# An antibody Fv against an Imm1 family immunity protein

The surface covered by this antibody was a stretch of strands and adjoining loops on an Imm1 family immunity protein from Actinokineospora inagensis. It mixed aromatic and aliphatic side chains with polar and charged ones. Every structure and outcome below reflects a computational prediction, not a laboratory measurement.

Target sequence, possibly a single domain: MTFATAYYSRVHESVGIPLASAEELDALLVDLSTQPYPIAVQVYFEDDPTTPEFAIGVDRDHGVLYHSGRSHHGIWYSHDPTTSTAGVTEYENMDTPVEMPDSARLPLTQIRAAAAEFFHSRGDRPTSIAWREQT

Starting Fv: VH: EVQLQQSGAELVRPGASVKLSCTASGFTFNLYSMHWVKQRPEQGLEWIGRIYPRRGTTRYAPKFQDKATITADTSSNTAYLQLSSLTSEDTAVYYCTRGNSNFRPYFEYWGQGTTLTVSS VL: DIQMTQTTSSLSASLGDRVTISCRASQDIGKSLNWYQQKPDGTVKLLIYYTSRLQSGVPSRFSGSGSGTDYSLTISNLEQEDIATYFCQQSHNDLYTFGGGTKLEIK

Predicted structure:
């Protein structure tokens, strides 16, 4: 049986939130989008030791993606090819701040579609959005 | 309370191998990267590499690719640094440190350091 | 490779002084710059992350600033416990390069 586990809060840090489908991941992202502050969630496939690192930042109607692994080593963020902004936004993950670049911000609808891609492929880097390596 | 407890000082001969340990408490071990840092007075602090304990995936600085092996045992919340083919250049203090998350770490908590002396 | 340079290797100051420690990156690091304190007994702790954000539990007399390639750590109202070596470190890429350190001594 295939499932993933999500982590974003110390409330569930020992067990995580089980995700049995891409639809459950999507529902989580929609729920997090209603929070009054940016939140990042890490997603793992517990039964696959080759699962790449994947984090999804949600900030109301926008989000960011981080992916690293398989054929994409290094630090990779989603990228808005129409922007040159250099700022960052703090996202809360496990009650601590994580900075993610504002140049990585995309509409939440694109972030949700890319997250579904990650789930269906069991960890491959989504292809529906542009990526930039942070060098 | 987050704590990183490192193993004691080591005195070893050139050509040998050594395995240093770092036992974590006070946080969910699998959600944070564990890093190793080398300190020599002349060369300051050098990042060796990291491990993500749940899956055992690792990254190394190029200088340490053939020198260091980082492993973890999630049942004991312990990360390890193995150094091979020891020379006098490996004499240093070695720190373990925890990143702030698995994907964009700054080194939030540090162990007390382990002194390694390589001497004939 | 991103090189981090702290040109001042040691600094002497009096209690109550304001001191500034400089750090220069070999390229623009987008404010991904952290500061660490290493006490004489070897203990290390994080002071500041992302240029200017103060780690929980660190006294407010510590502050950081900078952008691009030039960064600094400022300690206002210097206290005896601030005797330490201070290191900058970039987290812009996954090599996490440290500066050479600046040792602070009290006159």
């Amino acid at each position: 049986m295939t499932f993933a586990t999500a982590y974003y809060s110390r409330v569930h840090e020992s067990v995580g939130i089980p995700l049995a489908s891409a639809e459950e991941l999507d529902a989580l992202l929609v729920d997090l989008s209603t929070q009054p502050y940016p939140i990042a969630v890490q997603v793992y496939f517990e039964d696959d030791p080759t699962t790449p690192e994947f984090a999804i930042g949600v900030d109301r109607d926008h989000g960011v993606l981080y992916h690293s692994g398989r054929s994409h080593h290094g630090i990779w963020y989603s990228h808005d090819p129409t922007t040159s902004t250099a700022g960052v936004t703090e996202y809360e993950n496990m009650d601590t701040p994580v900075e993610m670049p504002d140049s990585a911000r995309l509409p939440l609808t694109q972030i949700r579609a890319a997250a579904a891609e990650f789930f269906h492929s069991r960890g491959d880097r989504p292809t529906s959005i542009a990526w930039r390596e942070q060098t | 309370e987050v704590q990183l407890q490192q193993s004691g000082a080591e005195l070893v001969r050139p050509g040998a191998s050594v395995k240093l340990s770092c036992t974590a408490s006070g946080f969910t071990f699998n959600l944070y990267s564990m890093h190793w840092v080398k300190q020599r007075p002349e060369q300051g602090l050098e990042w060796i590499g990291r491990i993500y304990p749940r899956r055992g995936t690792t990254r190394y600085a190029p200088k340490f690719q053939d020198k260091a092996t980082i492993t973890a045992d999630t049942s004991s919340n312990t990360a390890y640094l193995q150094l091979s083919s020891l020379t006098s250049e490996d004499t240093a203090v070695y720190y373990c440190t925890r990143g702030n998350s698995n994907f964009r770490p700054y080194f939030e908590y540090w162990g007390q350091g382990t002194t390694l002396t390589v001497s004939s | 490779d991103i090189q981090m340079t702290q040109t001042t290797s040691s600094l002497s100051a009096s209690l109550g002084d304001r001191v500034t420690i400089s750090c220069r990156a070999s390229q623009d690091i987008g404010k991904s710059l952290n500061w660490y304190q290493q006490k004489p007994d070897g203990t290390v702790k994080l002071l500041i992350y992302y240029t200017s954000r103060l780690q929980s539990g660190v006294p407010s007399r510590f502050s950081g600033s900078g952008s691009g390639t030039d960064y600094s750590l400022t300690i206002s109202n210097l206290e005896q416990e601030d005797i330490a070596t201070y290191f900058c470190q970039q987290s812009h890429n996954d090599l996490y390069t440290f500066g050479g350190g600046t040792k602070l001594e009290i006159k």

Residues are numbered sequentially along each chain, not by an antibody scheme. Each trial was built on, and compared with, the best design so far, called the template.

## Trial 1

Heavy-chain Y52L + F103V, placed in the starting design, favorably shifted predicted binding and gave the new template. Heavy-chain Leu52 lay against target Glu53, as the tyrosine had. In CDR-H3, the smaller Val103 kept target Tyr66 and Val98 but no longer reached Gln42, Ala55 or Met100. Heavy-chain Asn100 gained a hydrogen bond to target Thr96, while heavy-chain Arg104 traded its bond to target Tyr77 for a salt bridge with Glu99. These polar contacts may have outweighed the lost packing.

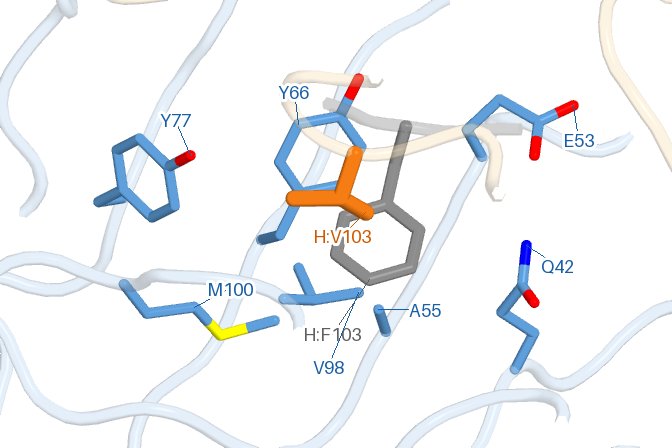
Heavy-chain F103V near target Tyr66, Val98 and Met100, with the old side chain gray, the new one orange and target residues blue. In every panel, a dashed line is a polar contact in that particular model; the discussion ignores those that don't recur across predictions.

## Trial 2

Heavy-chain L31W + Y32S with light-chain Y49D was a heavy loser in predicted binding. In the template, heavy-chain Leu31 rested on target Tyr7 and Glu13, heavy-chain Tyr32 hydrogen-bonded to target Arg10 and Glu13, and light-chain Tyr49 covered target Pro97. The variant could not be placed reliably, so its contacts were unknown. Removing both aromatic rings while enlarging their CDR-H1 neighbor plausibly spoiled the fit.

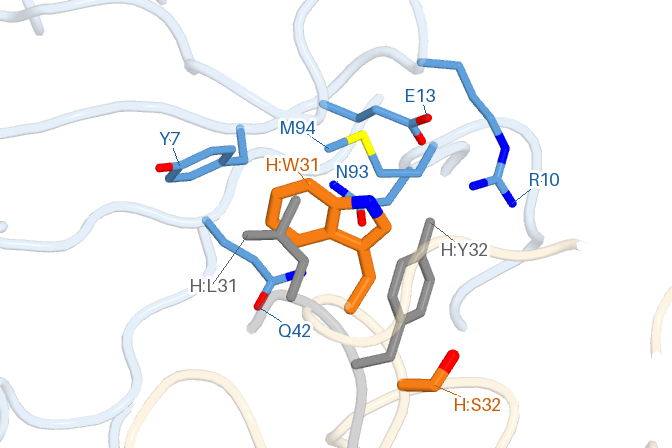
Heavy-chain L31W + Y32S near target Tyr7, Arg10 and Glu13.

## Trial 3

For heavy-chain S101N + V103F + R104N, the computed verdict was an improved binder, which became the template. The restored Phe103 spread across target Gln42, Ala55, Tyr66, Asn93, Val98 and Met100, a patch suited to a broad nonpolar ring. Heavy-chain Asn101 settled against target Val98, which serine had only grazed. Heavy-chain Asn104 gave up the salt bridge to target Glu99 but hydrogen-bonded to Tyr77. Fuller packing probably helped, although no mutation was tested alone.

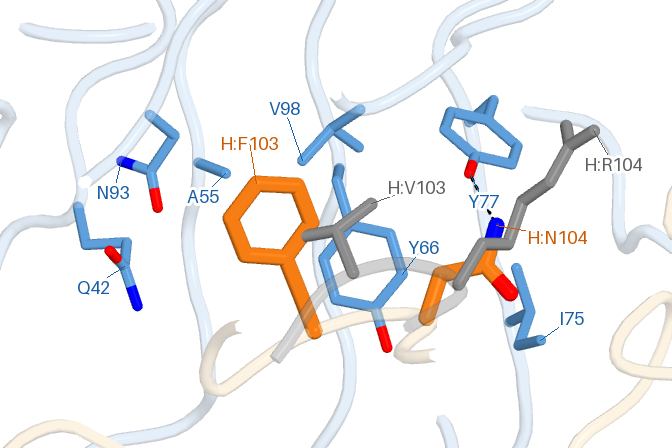
Heavy-chain V103F + R104N near target Tyr66, Tyr77 and Val98.

## Trial 4

The heavy-chain N100Q + E108Y variant, modelled with the target, appeared to be a weaker binder. Heavy-chain Asn100 had packed against and hydrogen-bonded to target Thr96, whereas the longer glutamine merely brushed Thr96 and Met94. Tyrosine at heavy-chain 108 abolished the glutamate's salt bridge to target Arg10. A new hydrogen bond from heavy-chain Tyr106 to target Glu99 apparently did not compensate.

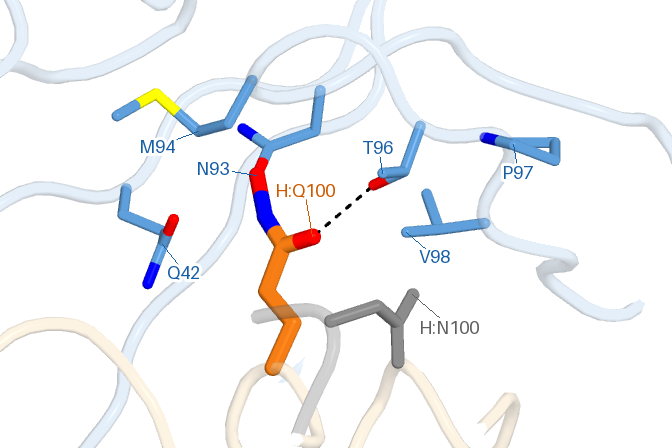
Heavy-chain N100Q near target Met94 and Thr96.

## Trial 5

With heavy-chain R98I and light-chain Q27F + Y50D, the predicted complex weakened sharply. Heavy-chain Arg98 had sat near the like charge of target Arg10, light-chain Gln27 had made no lasting contact, and light-chain Tyr50 had leaned on target Glu99. No dependable binding arrangement emerged for the variant. Replacing that ring with a carboxylate beside Glu99 could have introduced repulsion, but this remained an inference.

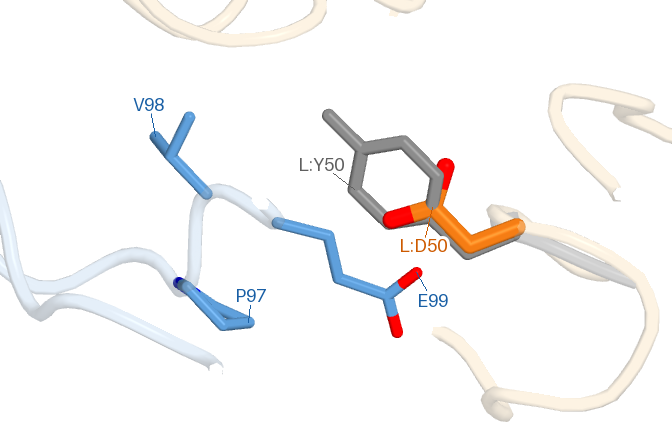
Light-chain Y50D, laid onto the earlier design's pose, near target Pro97, Val98 and Glu99.

## Trial 6

Heavy-chain F27T + N100Q, introduced into the template, shifted predicted binding unfavorably. This time heavy-chain Gln100 kept the hydrogen bond to target Thr96, added one to the Asn93 backbone, and packed against Met94 instead of Thr96. Heavy-chain position 27 only skimmed target Glu13 with either side chain, but the neighboring Thr28 lost its backbone hydrogen bond to that glutamate. Both glutamine variants had fared worse, suggesting that the shorter asparagine fitted Thr96 better.

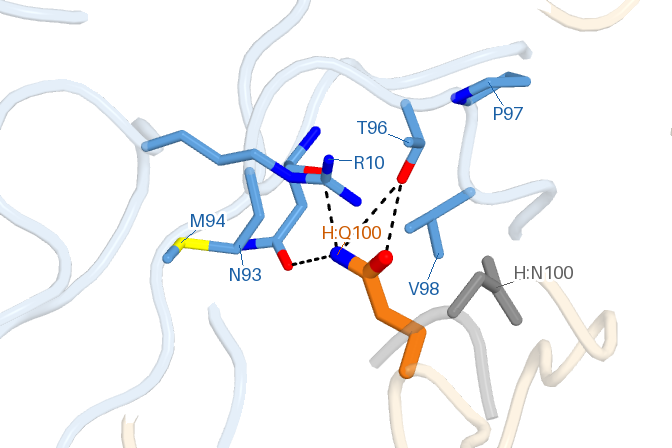
Heavy-chain N100Q near target Asn93, Met94 and Thr96.

## Trial 7

Heavy-chain R98Y + F103Q proved roughly neutral for predicted binding, and the template was kept. Heavy-chain Tyr98 made no persistent contact but removed the positive charge near target Arg10. Heavy-chain Gln103 abandoned most of the phenylalanine's patch, retaining target Tyr66 and hydrogen-bonding to Tyr77. Heavy-chain Arg50 also gained a salt bridge to target Glu53. Better electrostatics may have offset the poorer packing, and the ring at 103 was evidently not indispensable.

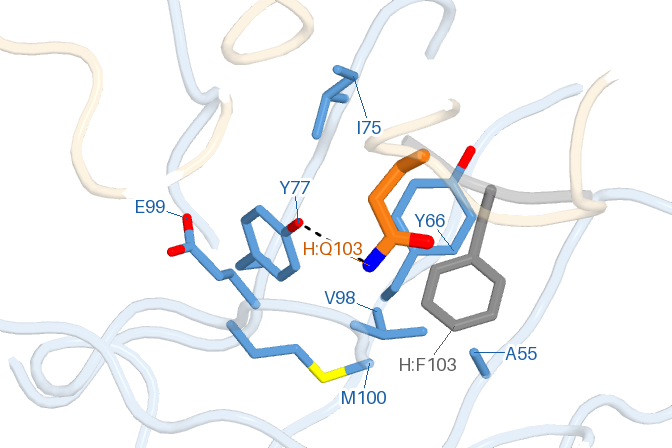
Heavy-chain F103Q near target Tyr66, Tyr77 and Val98.

## Trial 8

The computed verdict on heavy-chain N100R with light-chain D94G was a severely impaired binder. Heavy-chain Arg100 still lay against target Thr96 but lacked the asparagine's hydrogen bond. Light-chain Gly94, having no side chain, gave up most of the aspartate's contact with target Ile75. The antibody also moved on the target, and heavy-chain Tyr32 lost its hydrogen bond to target Glu13. Position 100 again seemed ill suited to a longer side chain.

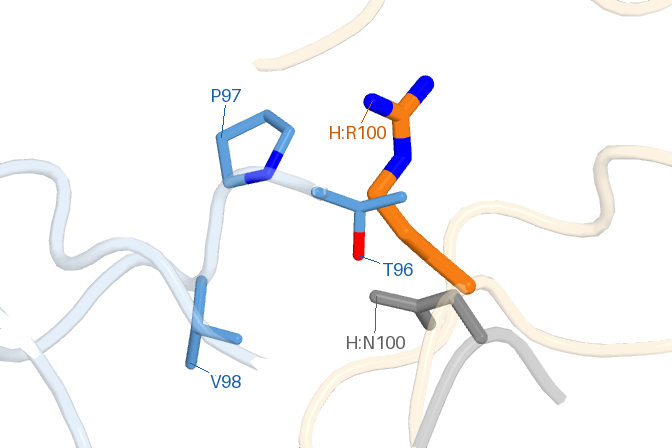
Heavy-chain N100R near target Thr96, Pro97 and Val98.

## Trial 9

Modelled in the complex, heavy-chain Y32K + F103Y looked a much weaker binder. Heavy-chain Lys32 formed a salt bridge with target Glu13 but lost the tyrosine's packing against Glu13 and Met94. Heavy-chain Tyr103 covered much of the phenylalanine's patch, missing target Asn93 and Met100. The added hydroxyl may have fitted poorly. However, position 103 had accommodated valine and glutamine in other combinations, making the loss of Tyr32 the likelier cause.

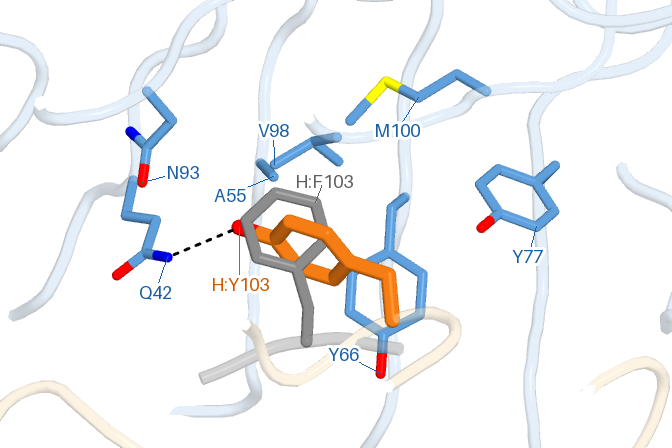
Heavy-chain F103Y near target Tyr66, Asn93, Val98 and Met100.

## Trial 10

Owing to light-chain K31S + N93L, the predicted complex strengthened, and both mutations entered the template. Light-chain Lys31 had found no stable partner, whereas the short serine hydrogen-bonded to target Glu99. Light-chain Leu93 let go of the asparagine's faint contacts with target Gln134 and Thr135. Elsewhere, light-chain Tyr50 gained contact with target Pro97, heavy-chain Arg59 met target Ile75, and the heavy-chain Asn100 backbone bonded to target Arg10. The benefit may have come from this closer overall seating.

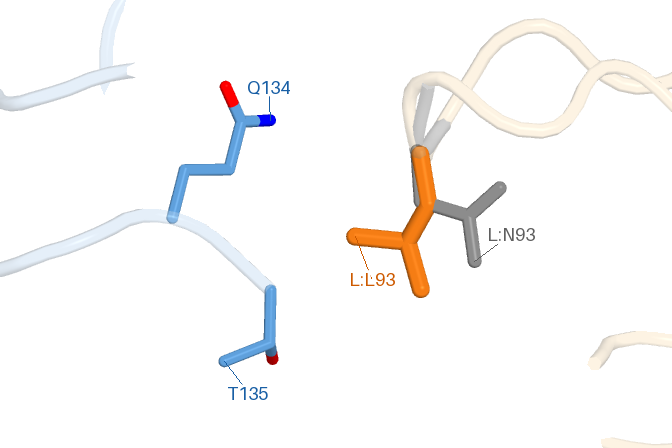
Light-chain N93L, with the old binder laid onto the new pose, near target Gln134 and Thr135.

## Trial 11

Placed in the template, heavy-chain L31K + R59L + Y106I shifted predicted binding strongly for the worse. Heavy-chain Lys31 kept target Tyr7 but left Glu13 for Tyr44 and a salt bridge with Glu46. Heavy-chain Leu59 scarcely reached target Ile75, where arginine had rested, while heavy-chain Ile106 preserved the contact with target Pro97. Light-chain Ser31 and Tyr50 both lost target Glu99. These scattered losses apparently outweighed the added charge pairing.

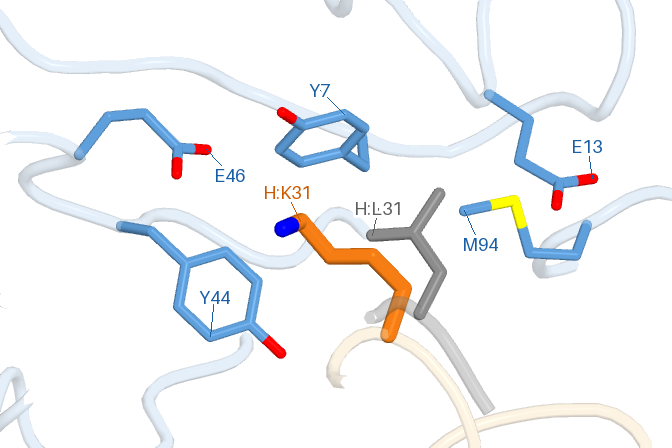
Heavy-chain L31K near target Tyr7, Glu13, Tyr44 and Glu46.

## Trial 12

Heavy-chain T57D with light-chain D94F was a winner in predicted binding and became the template. Neither new side chain touched the target consistently, and their predecessors had only grazed target Glu53 and Ile75, respectively. The gains lay elsewhere. Heavy-chain Arg55 formed a salt bridge with target Glu53 and a hydrogen bond to the Ser68 backbone, and heavy-chain Asn102 also bonded to Glu53. Heavy-chain Asp57 might have helped orient Arg55, but the contacts did not establish a mechanism.

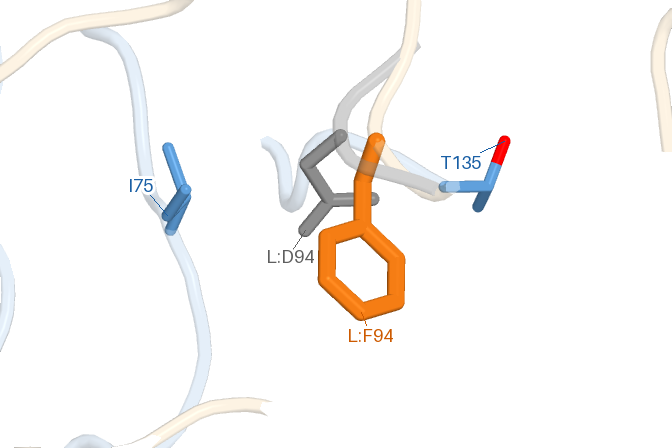
Light-chain D94F near target Ile75 and Thr135.

## Trial 13

Heavy-chain R55A with light-chain S31H drew the computed verdict of a greatly impaired binder. Heavy-chain Arg55 had lain along target Thr50 while engaging Glu53 and the Ser68 backbone. Alanine, short and uncharged, kept only glancing contacts with target Pro49, Thr51 and Glu53. Light-chain position 31 touched target Glu99 only lightly before and after, so the lost arginine was the more probable explanation.

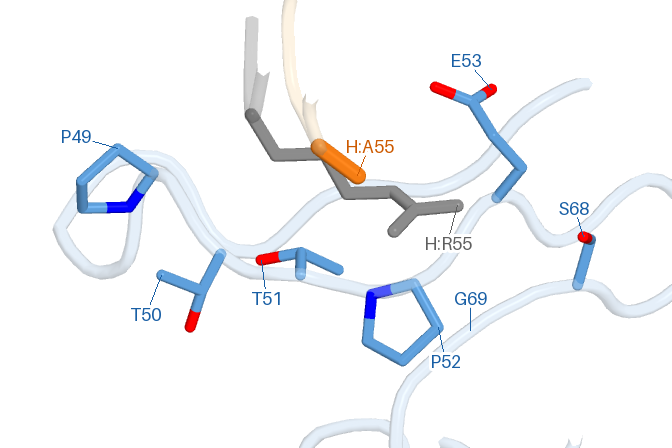
Heavy-chain R55A near target Thr50, Glu53 and Ser68.

## Trial 14

In the modelled complex, heavy-chain R59S + N104L seemed a far weaker binder. By now heavy-chain Arg59 and Asn104 made only marginal contacts, with target Ile75 and Gln134 respectively. The serine lost touch, and the leucine just brushed target Tyr77, Glu99 and Gln134. These small changes hardly explained the result. More tellingly, heavy-chain Asn100 lost its hold on target Arg10 and Thr96, suggesting an indirect disturbance of CDR-H3.

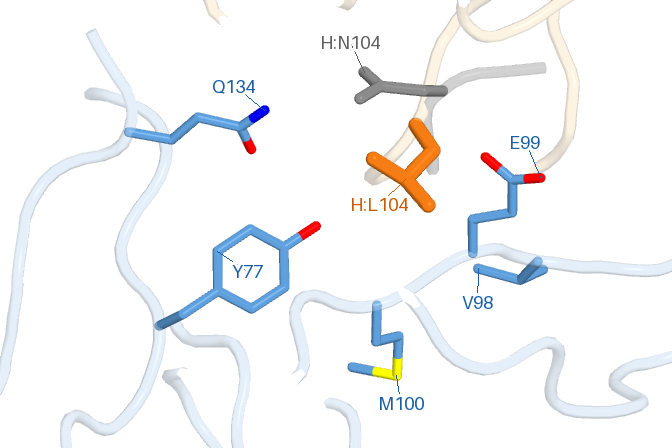
Heavy-chain N104L near target Tyr77, Glu99 and Gln134.

## Trial 15

With heavy-chain Y32M + R55K and light-chain G30R, the predicted complex weakened greatly. Heavy-chain Lys55 preserved the arginine's bonds to target Glu53 and Ser68, though not its contact with Thr50, and light-chain Arg30 added a salt bridge to target Glu99. Heavy-chain Met32, however, merely lay against target Glu13, losing the tyrosine's hydrogen bonds and its packing with Arg10 and Met94. The antibody settled into a different position. Tyr32 again appeared hard to replace.

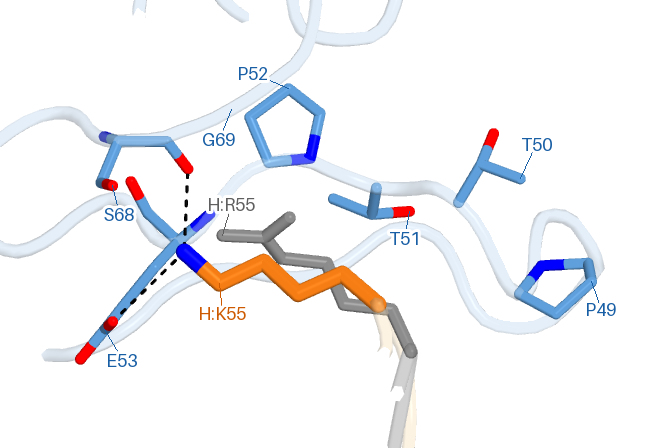
Heavy-chain R55K near target Thr50, Glu53 and Ser68.

## The final design

The best design came from trial 12, with a confidently modelled interface and predicted binding far better than at the start. It carried heavy-chain Y52L + T57D + S101N + R104N and light-chain K31S + N93L + D94F, with heavy-chain Phe103 restored.

Final Fv: VH: EVQLQQSGAELVRPGASVKLSCTASGFTFNLYSMHWVKQRPEQGLEWIGRILPRRGDTRYAPKFQDKATITADTSSNTAYLQLSSLTSEDTAVYYCTRGNNNFNPYFEYWGQGTTLTVSS VL: DIQMTQTTSSLSASLGDRVTISCRASQDIGSSLNWYQQKPDGTVKLLIYYTSRLQSGVPSRFSGSGSGTDYSLTISNLEQEDIATYFCQQSHLFLYTFGGGTKLEIK

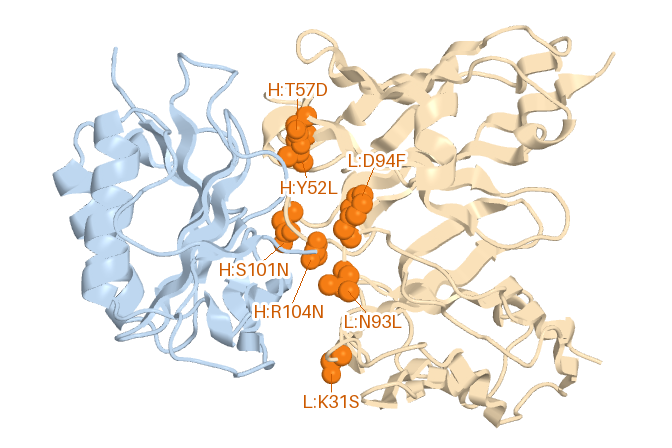
The whole final complex, with the target pale blue, the binder pale orange and side chains that differ from the start as orange spheres.

## What the target favored

The predictions favored a ring with a hydrogen-bonding hydroxyl, heavy-chain Tyr32, against target Arg10, Glu13 and Met94, with the nonpolar heavy-chain Leu31 beside it on target Tyr7. They favored a short amide, heavy-chain Asn100, at target Thr96, and a long cation, heavy-chain Arg55, spanning target Thr50, Glu53 and Ser68. Heavy-chain Phe103 gave the fullest cover of the patch around target Tyr66, Val98 and Met100, although smaller residues were tolerated in some combinations.

In the final model, light-chain Tyr49 and Tyr50 laid their rings against target Pro97, and heavy-chain Asn102 bonded to target Tyr44 and Glu53. Heavy-chain Arg54, heavy-chain Glu108 and light-chain Arg53 met the opposite charges of target Glu46, Arg10 and Glu90, respectively.

The predictions disfavored variants that replaced heavy-chain Leu31, Tyr32, Arg55 or Arg59, lengthened heavy-chain Asn100, or put aspartate in place of light-chain Tyr49 or Tyr50. Because mutations always came in groups, these preferences were inferences. A new salt bridge repeatedly failed to make up for lost packing and hydrogen bonds, so the predictions favored keeping those close-fitting contacts intact while varying the residues around them.